# Refining a minibinder against bacterial S23 ribosomal protein

The target, bacterial S23 ribosomal protein: MENQERTTSFFRFEDLRVYGKATDYAAWLCTALREARNEAERQLTGRFCHSACDIGIVIAEGSARNKTQFQHHLKNAKTSIRECMAYTEVAHKIGALTAESRERSRELLMELTRMIGALIISLQRTNPRPAENDADLDDPLDSIETNF

The starting design, a 93-residue minibinder: MDLEELVEEHLENFKPYAEEVLEDEELAEKYGDAESQAEYVAELAIEAFEELLVFLVNQGEVSEEEAEEYLENQEETYAKHFERILEYIEENQ

Here is the predicted structure of the unmutated complex.
């Protein structure tokens, strides 16, 4: 059957699937967290939700910038993912996430990490460069690199 | 911009990343043979390339018409990625 016309959103970052996946994670996580039982737990889970939202926010901000800055923002989104990995473990240990939700959180975060890493790779090789410019690129130690 | 060259460059750059992704023990357990691994990695590569196209369109480096032309050929591009990634995985076993 006929394919559909692509429509471009007014906010172009909304066309990025990685943005949609990041916000889906944050929405799921914030509903998966048990209602806080005391103020300390509320502050912990509130910061967790904030870090989860930051994944998509950083992607959206970076998508409006140039290619180099977008790559930088994508690396920052991976930092937010690592924070969410740590929060996931703490939330589970204090009983704010079930074992099933802990595993789902980890799975979603690993999927986001792989997609963001893949996009970073794609961005690093979109510029054909003359041989003369290769000397100017001696510094980037993170070409191909997907630090863990 | 020559999207065919961009696809080829993306595929070649993706091979080392595919290897890194497949070193994850949870993925190795979930995708136990080379065909399943190649399918996962090819889908990841295609999705990332489509995200790159969205960004390049937003930058004005690729027209919306050029991006739409790529999407019309997406099944052929997937098949190419799958075959090359599968070959790479099998050669490195």
């Amino acid at each position: 059957m006929e394919n559909q016309e692509r429509t471009t959103s007014f906010f172009r970052f909304e066309d990025l699937r990685v943005y949609g996946k990041a916000t889906d994670y944050a929405a799921w996580l914030c509903t998966a967290l048990r209602e806080a039982r005391n103020e300390a737990e509320r502050q912990l889970t509130g910061r967790f939700c904030h870090s989860a939202c930051d994944i998509g926010i950083v992607i959206a901000e970076g998508s409006a910038r140039n290619k180099t800055q977008f790559q930088h923002h994508l690396k920052n989104a991976k930092t937010s993912i690592r924070e969410c990995m740590a929060y996931t473990e703490v939330a589970h240990k204090i009983g704010a996430l079930t074992a099933e939700s802990r595993e789902r959180s980890r799975e979603l975060l690993m999927e986001l990490t792989r997609m963001i890493g893949a996009l970073i790779i794609s961005l690093q090789r979109t510029n054909p460069r003359p041989a003369e410019n290769d000397a100017d690129l001696d510094d980037p130690l993170d070409s191909i690199e997907t630090n863990f | 911009m020559d999207l065919e060259e961009l696809v080829e460059e993306h595929l070649e750059n993706f091979k080392p990343y595919a290897e890194e992704v497949l070193e994850d023990e949870e993925l190795a357990e979930k995708y136990g043979d080379a065909e399943s691994q190649a399918e996962y990695v090819a889908e990841l590569a295609i999705e990332a390339f489509e995200e790159l196209l969205v960004f390049l369109v937003n930058q004005g480096e690729v027209s919306e018409e050029e991006a739409e032309e790529y999407l019309e050929n997406q099944e052929e591009t997937y098949a190419k990625h799958f075959e090359r990634i599968l070959e790479y995985i099998e050669e490195n076993q």

The site is mostly helical. One target face runs from Met110 to Thr126, carrying Arg114, Ala118 and Ser122. Nearby lie the target's Phe11 to Val18 and Ser63 to Phe70 stretches.

All structures and outcomes here come from computational predictions of the interface, not from measurements. Substitutions are always in the binder, and each mutant is built on and compared with the incumbent, the best design so far.

## 1. Glu9Gln/Tyr40Asp/Asn58Trp

This mutant is predicted to bind far worse. Trp58 spreads across the target's Arg12, Phe13, Leu16 and Ser63, but Asp40 loses the tyrosine's hydrogen bond and packing with target Arg114, and Gln9 only grazes target Arg125. Losing Tyr40 is a plausible cause, though it is not tested alone.

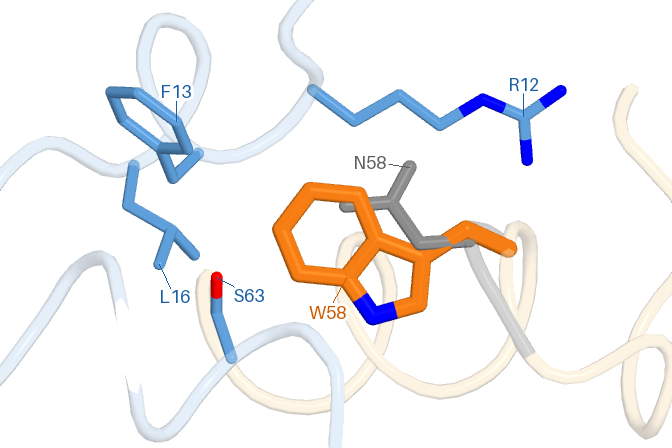
Asn58Trp beside target Arg12, Phe13, Leu16 and Ser63, with the old side chain gray, the new one orange and target residues blue. These views use one predicted model apiece and draw its polar contacts as dashes; the description keeps to bonds found in a majority of the models.

## 2. Lys30Arg

Predicted binding gets worse. Arg30 forms a salt bridge with target Glu107, where lysine had no steady partner. However, binder Phe14 and Tyr17 lose contacts around target Arg114 to Ala118, which may outweigh the new charge pair.

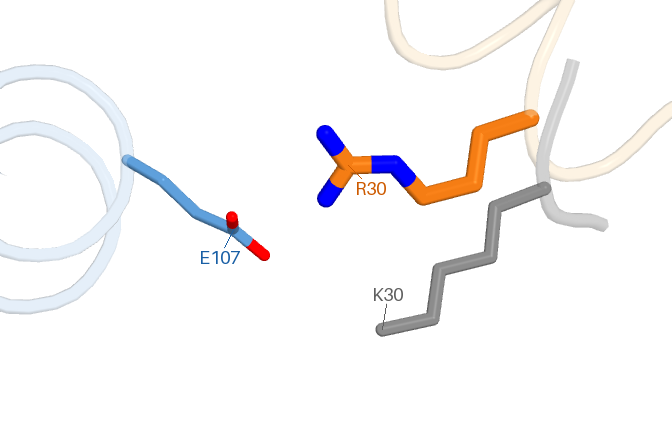
Lys30Arg with target Glu107.

## 3. Glu26Tyr

The model predicts worse binding. Glutamate pairs with target Arg106 and rests against Met110, whereas tyrosine merely brushes Arg114. The binder shifts, and its Phe14 and Tyr17 again lose contacts, suggesting that a neutral ring fits poorly here.

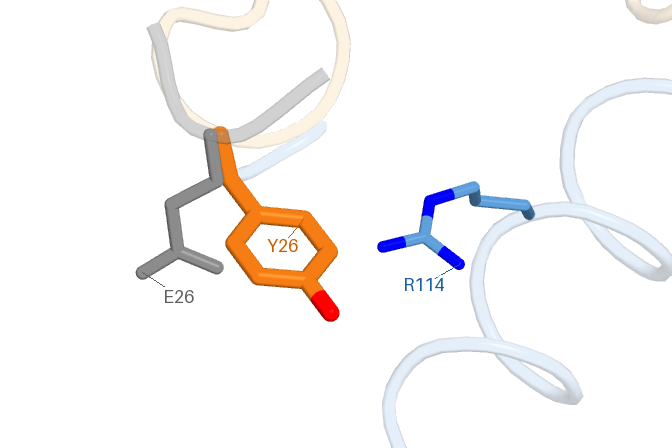
Glu26Tyr near target Arg114, with the old binder overlaid on the new pose.

## 4. Phe55Asn

This substitution is predicted to bind far worse, and the binder cannot be placed reliably. Phe55 lies against the target's Ser63, Lys67, Phe70 and Leu123. A small polar amide probably cannot fill this largely nonpolar pocket.

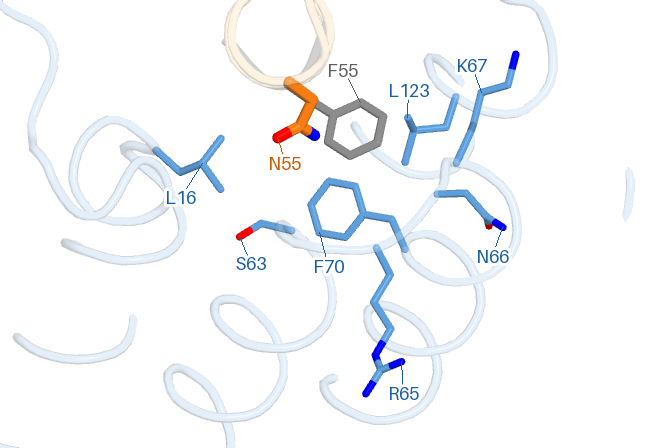
Phe55Asn overlaid on the earlier pose, among target Leu16, Ser63, Lys67, Phe70 and Leu123.

## 5. Phe14Ile/Tyr17Gly/Val57Leu

Again the prediction is far worse binding, with an uncertain placement. In the incumbent, Phe14 and Tyr17 cover target Ala118, and Tyr17 also meets Gly117, Ile121 and the Arg114 backbone. Val57 hardly reaches the target. Removing both rings likely uncovers this flat patch, and glycine may also loosen the binder's helix.

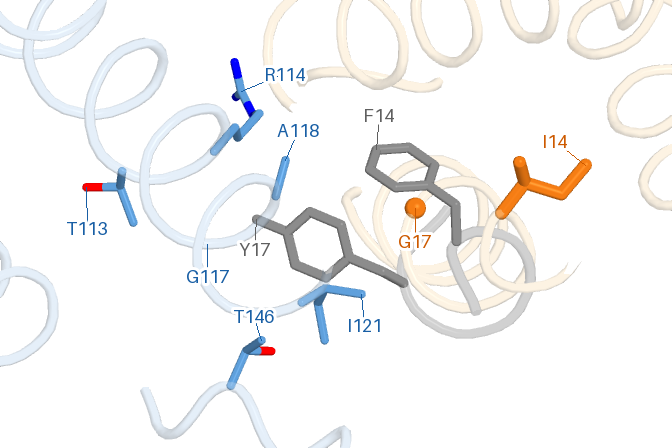
Tyr17Gly and Phe14Ile overlaid on the earlier pose, facing target Arg114, Gly117, Ala118 and Ile121.

## 6. Glu51Asp

This mutant is predicted to bind better and becomes the incumbent. Like glutamate, aspartate hydrogen-bonds to the backbone of target Arg17 and Val18 and touches Leu16, Arg17, Met115 and Leu119. Binder Asn58 even loses its hydrogen bond to target Arg12, so the contacts do not explain the gain. Perhaps the shorter chain holds the same bonds with less flexibility.

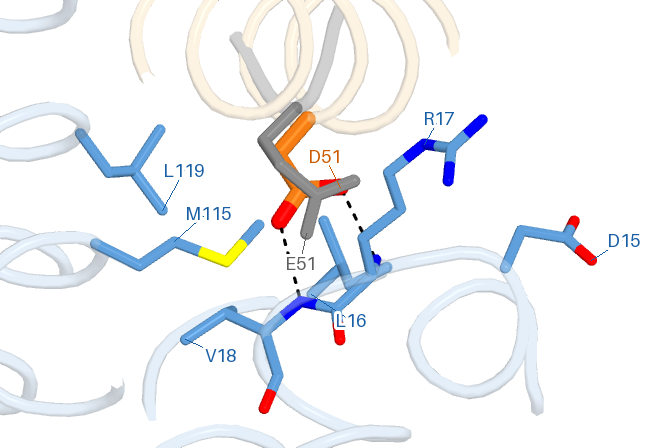
Glu51Asp beside target Leu16, Arg17, Val18, Met115 and Leu119.

## 7. Glu26Asp/Val54Ile/Asn58Arg

Predicted binding is better, and all three substitutions are carried forward. Ile54 keeps valine's contacts with target Asp15 and Leu16 and adds Phe11. Arg58 lies along the target's Phe11, Arg12 and Phe13, where asparagine had only glancing contact. Position 26 is peripheral before and after. Fuller coverage of the Phe11 loop may explain the gain, but no single substitution can be credited.

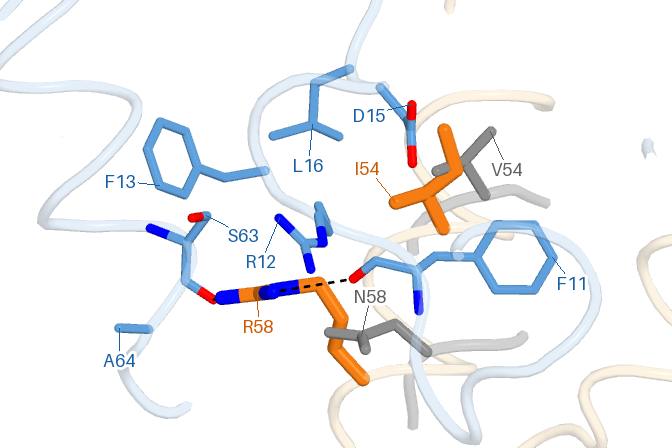
Val54Ile and Asn58Arg against target Phe11, Arg12, Phe13, Asp15 and Leu16.

## 8. Asn13Ala/Lys30Gln

The pair is predicted to bind better and joins the incumbent. Ala13, a good helix former, settles against target Arg125, which asparagine by now only skims. Lys30, which pairs with target Glu107 in the preceding design, gives way to a glutamine that hydrogen-bonds to Arg114. Either change could be responsible. As with Lys30Arg, the Glu107 salt bridge does not go with the better prediction.

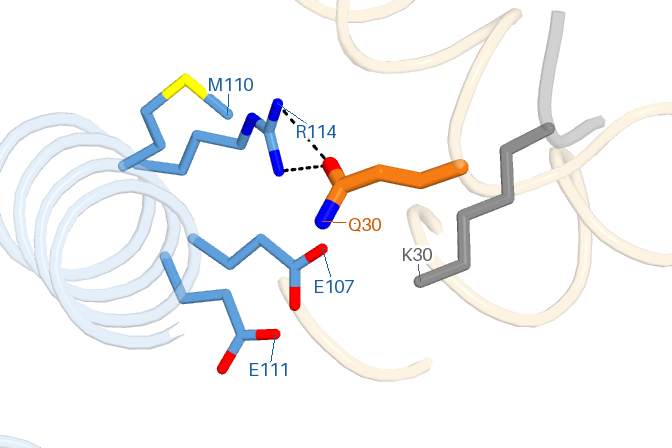
Lys30Gln near target Glu107, Met110, Glu111 and Arg114.

## 9. Ala13Glu/Leu27Gln/Leu44Arg

Far worse binding is predicted. Glu13 and Arg44 form salt bridges with target Arg125 and Glu111 respectively, while position 27 stays marginal. But Arg44 abandons leucine's packing on target Arg114, Met115 and Ala118 and approaches the like-charged Lys21. The binder shifts and its Tyr17 loses contacts, suggesting that charge pairs cannot replace this nonpolar fit.

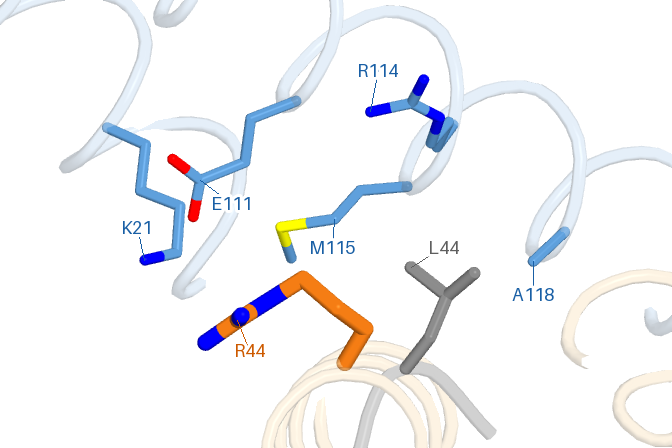
Leu44Arg among target Lys21, Glu111, Arg114, Met115 and Ala118.

## 10. Glu9Arg/Phe55Ile

This mutant is also predicted to bind far worse. Position 9 only grazes target Arg125 either way, though arginine brings a like charge. Ile55 keeps target Phe70 and gains Leu16 and Ser63, but loses Lys67 and Leu123. Together with Phe55Asn, this suggests that the pocket needs the ring's size and shape.

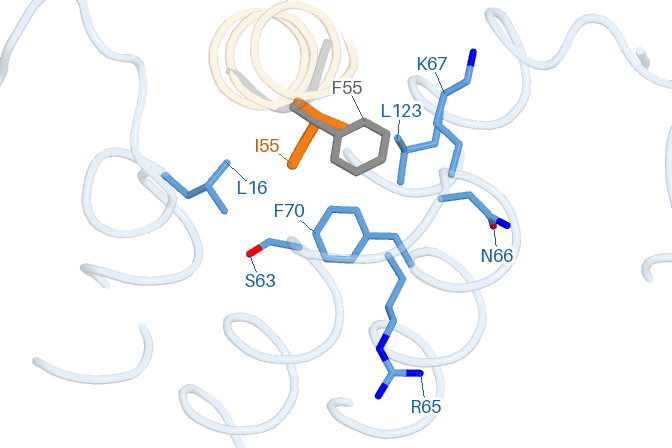
Phe55Ile among target Leu16, Ser63, Lys67, Phe70 and Leu123.

## 11. Ala48Val/Ala67Gly

Binding is predicted to be worse. Val48 adds target Met115 and Leu119 to alanine's contact with Ala118, but binder Leu44 and His10 lose packing on that helix, possibly through crowding. Gly67 also gives up most of alanine's contact with target Phe11.

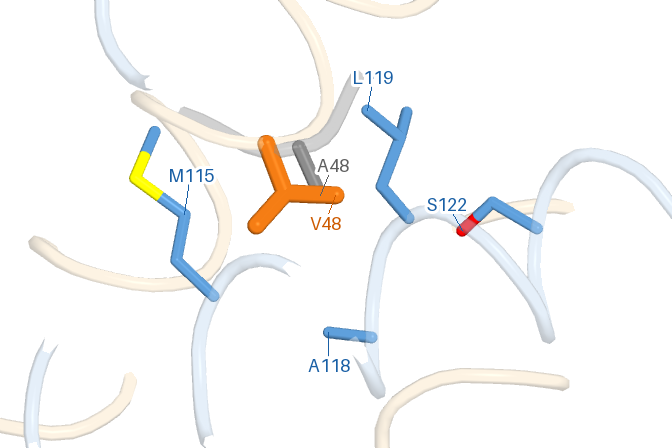
Ala48Val facing target Met115, Ala118, Leu119 and Ser122.

## 12. Leu27Lys/Ala48Ser/Leu52Met

The prediction is far worse binding. Ser48 gains a hydrogen bond to target Ser122, and Met52 keeps leucine's contacts with Ser122, Leu123 and Thr126. Lys27, however, brings positive charge against target Arg114, which loses its hydrogen bond to binder Gln30. Repulsion is a plausible cause, though not an isolated one.

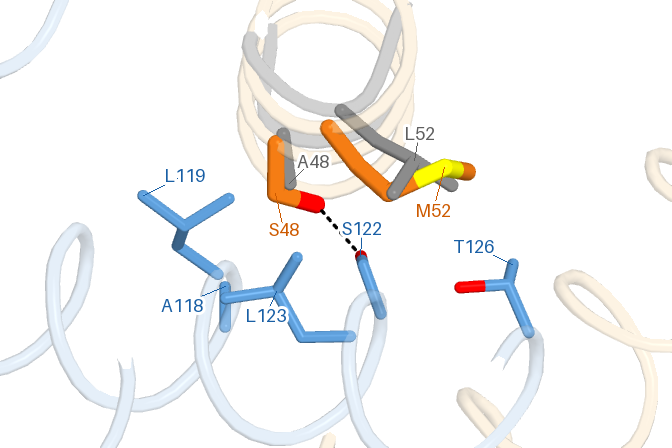
Leu52Met and Ala48Ser along target Ala118, Leu119, Ser122, Leu123 and Thr126.

## 13. His10Phe

This substitution is predicted to bind worse. Phenylalanine still rests on target Ser122 but cannot make histidine's hydrogen bond to it, and binder Leu44 and Ala48 slip off target Ala118. The serine hydroxyl appears to favor a polar partner.

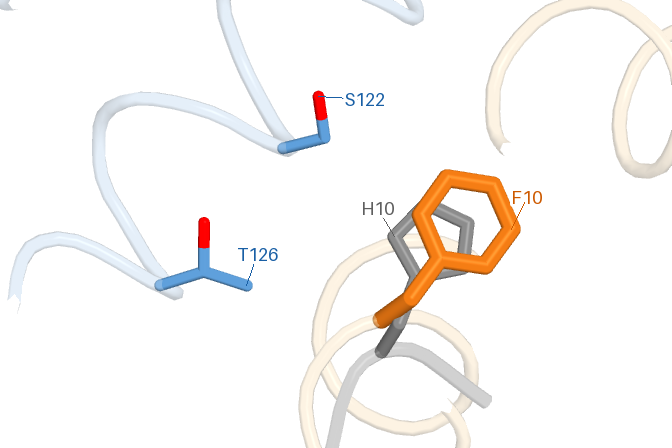
His10Phe beside target Ser122 and Thr126.

## 14. Leu44Lys/Arg58Leu

Predicted binding is far worse. Like arginine before it, Lys44 trades leucine's packing for a salt bridge with target Glu111, and binder Tyr17 again loses contacts. Leu58 keeps target Arg12 and Phe13 but no longer reaches Phe11. Both losses may contribute.

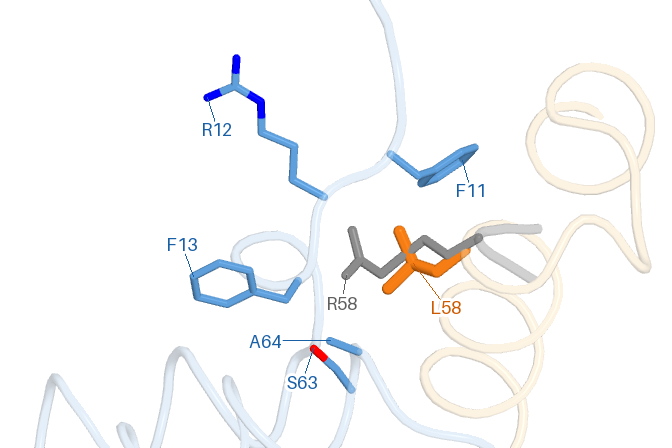
Arg58Leu near target Phe11, Arg12 and Phe13.

## 15. Asp24Gln/Glu64Ala

The model predicts worse binding. Gln24 reduces aspartate's salt bridge with target Arg114 to a hydrogen bond. Binder Asp26 takes over the charge pairing, but Gln30 loses its own bond to that arginine. Since Ala64 still touches target Phe11, as glutamate does, the rearrangement around Arg114 seems the likelier cause.

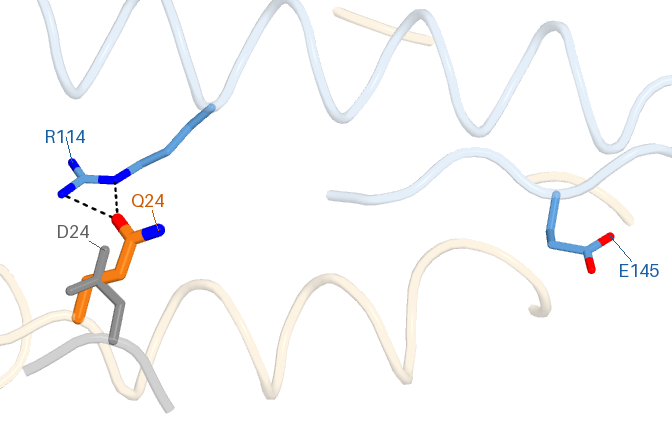
Asp24Gln with target Arg114.

## 16. Glu47Leu/Leu52Lys/Arg58Tyr

This mutant is predicted to bind far worse. Leu47 forfeits a salt bridge with target Arg17. Lys52 hydrogen-bonds to target Ser122 but loses leucine's packing on Leu123 and Thr126. Tyr58 bonds to the target's Arg12 backbone yet leaves Phe11 and Phe13. The new hydrogen bonds apparently cannot offset these losses.

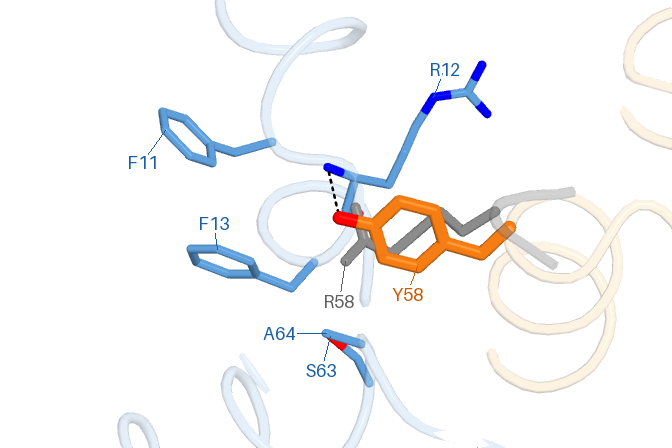
Arg58Tyr near target Phe11, Arg12, Phe13 and Ser63.

## The final design

Mutant 8 is the overall best, predicted to bind far better than the start, with a confidently modelled interface. It carries Asn13Ala/Glu26Asp/Lys30Gln/Glu51Asp/Val54Ile/Asn58Arg.

Its sequence: MDLEELVEEHLEAFKPYAEEVLEDEDLAEQYGDAESQAEYVAELAIEAFEDLLIFLVRQGEVSEEEAEEYLENQEETYAKHFERILEYIEENQ

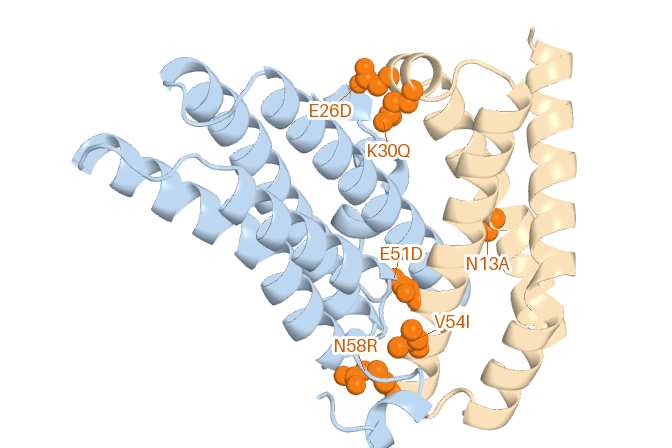
The final complex, with the target pale blue, the binder pale orange and the side chains that differ from the start as orange spheres.

## What the target wants

The predictions favor close nonpolar packing along the target's Arg114 to Thr126 helix: binder rings at Phe14 and Tyr17, leucines at 44 and 52, and a small Ala48. Binder Phe55 suits the pocket beside target Phe70 and Leu123, while Ile54 and the long Arg58 cover the Phe11 loop.

Favored polar contacts join binder His10 to target Ser122, and the short Asp51 to the backbone of target Arg17 and Val18. Acidic or hydrogen-bonding partners suit the target's arginines: Asp24, Gln30 and Tyr40 for Arg114, and Glu47 and Glu50 for Arg17. The evidence is most direct at binder positions 10, 51 and 55, each changed alone.

The predictions disfavor shrinking the binder's aromatic side chains, putting a ring at 26, charging positions 44 or 52, and placing positive charge beside target Arg114. Above all, they argue against gaining a salt bridge at the expense of existing packing.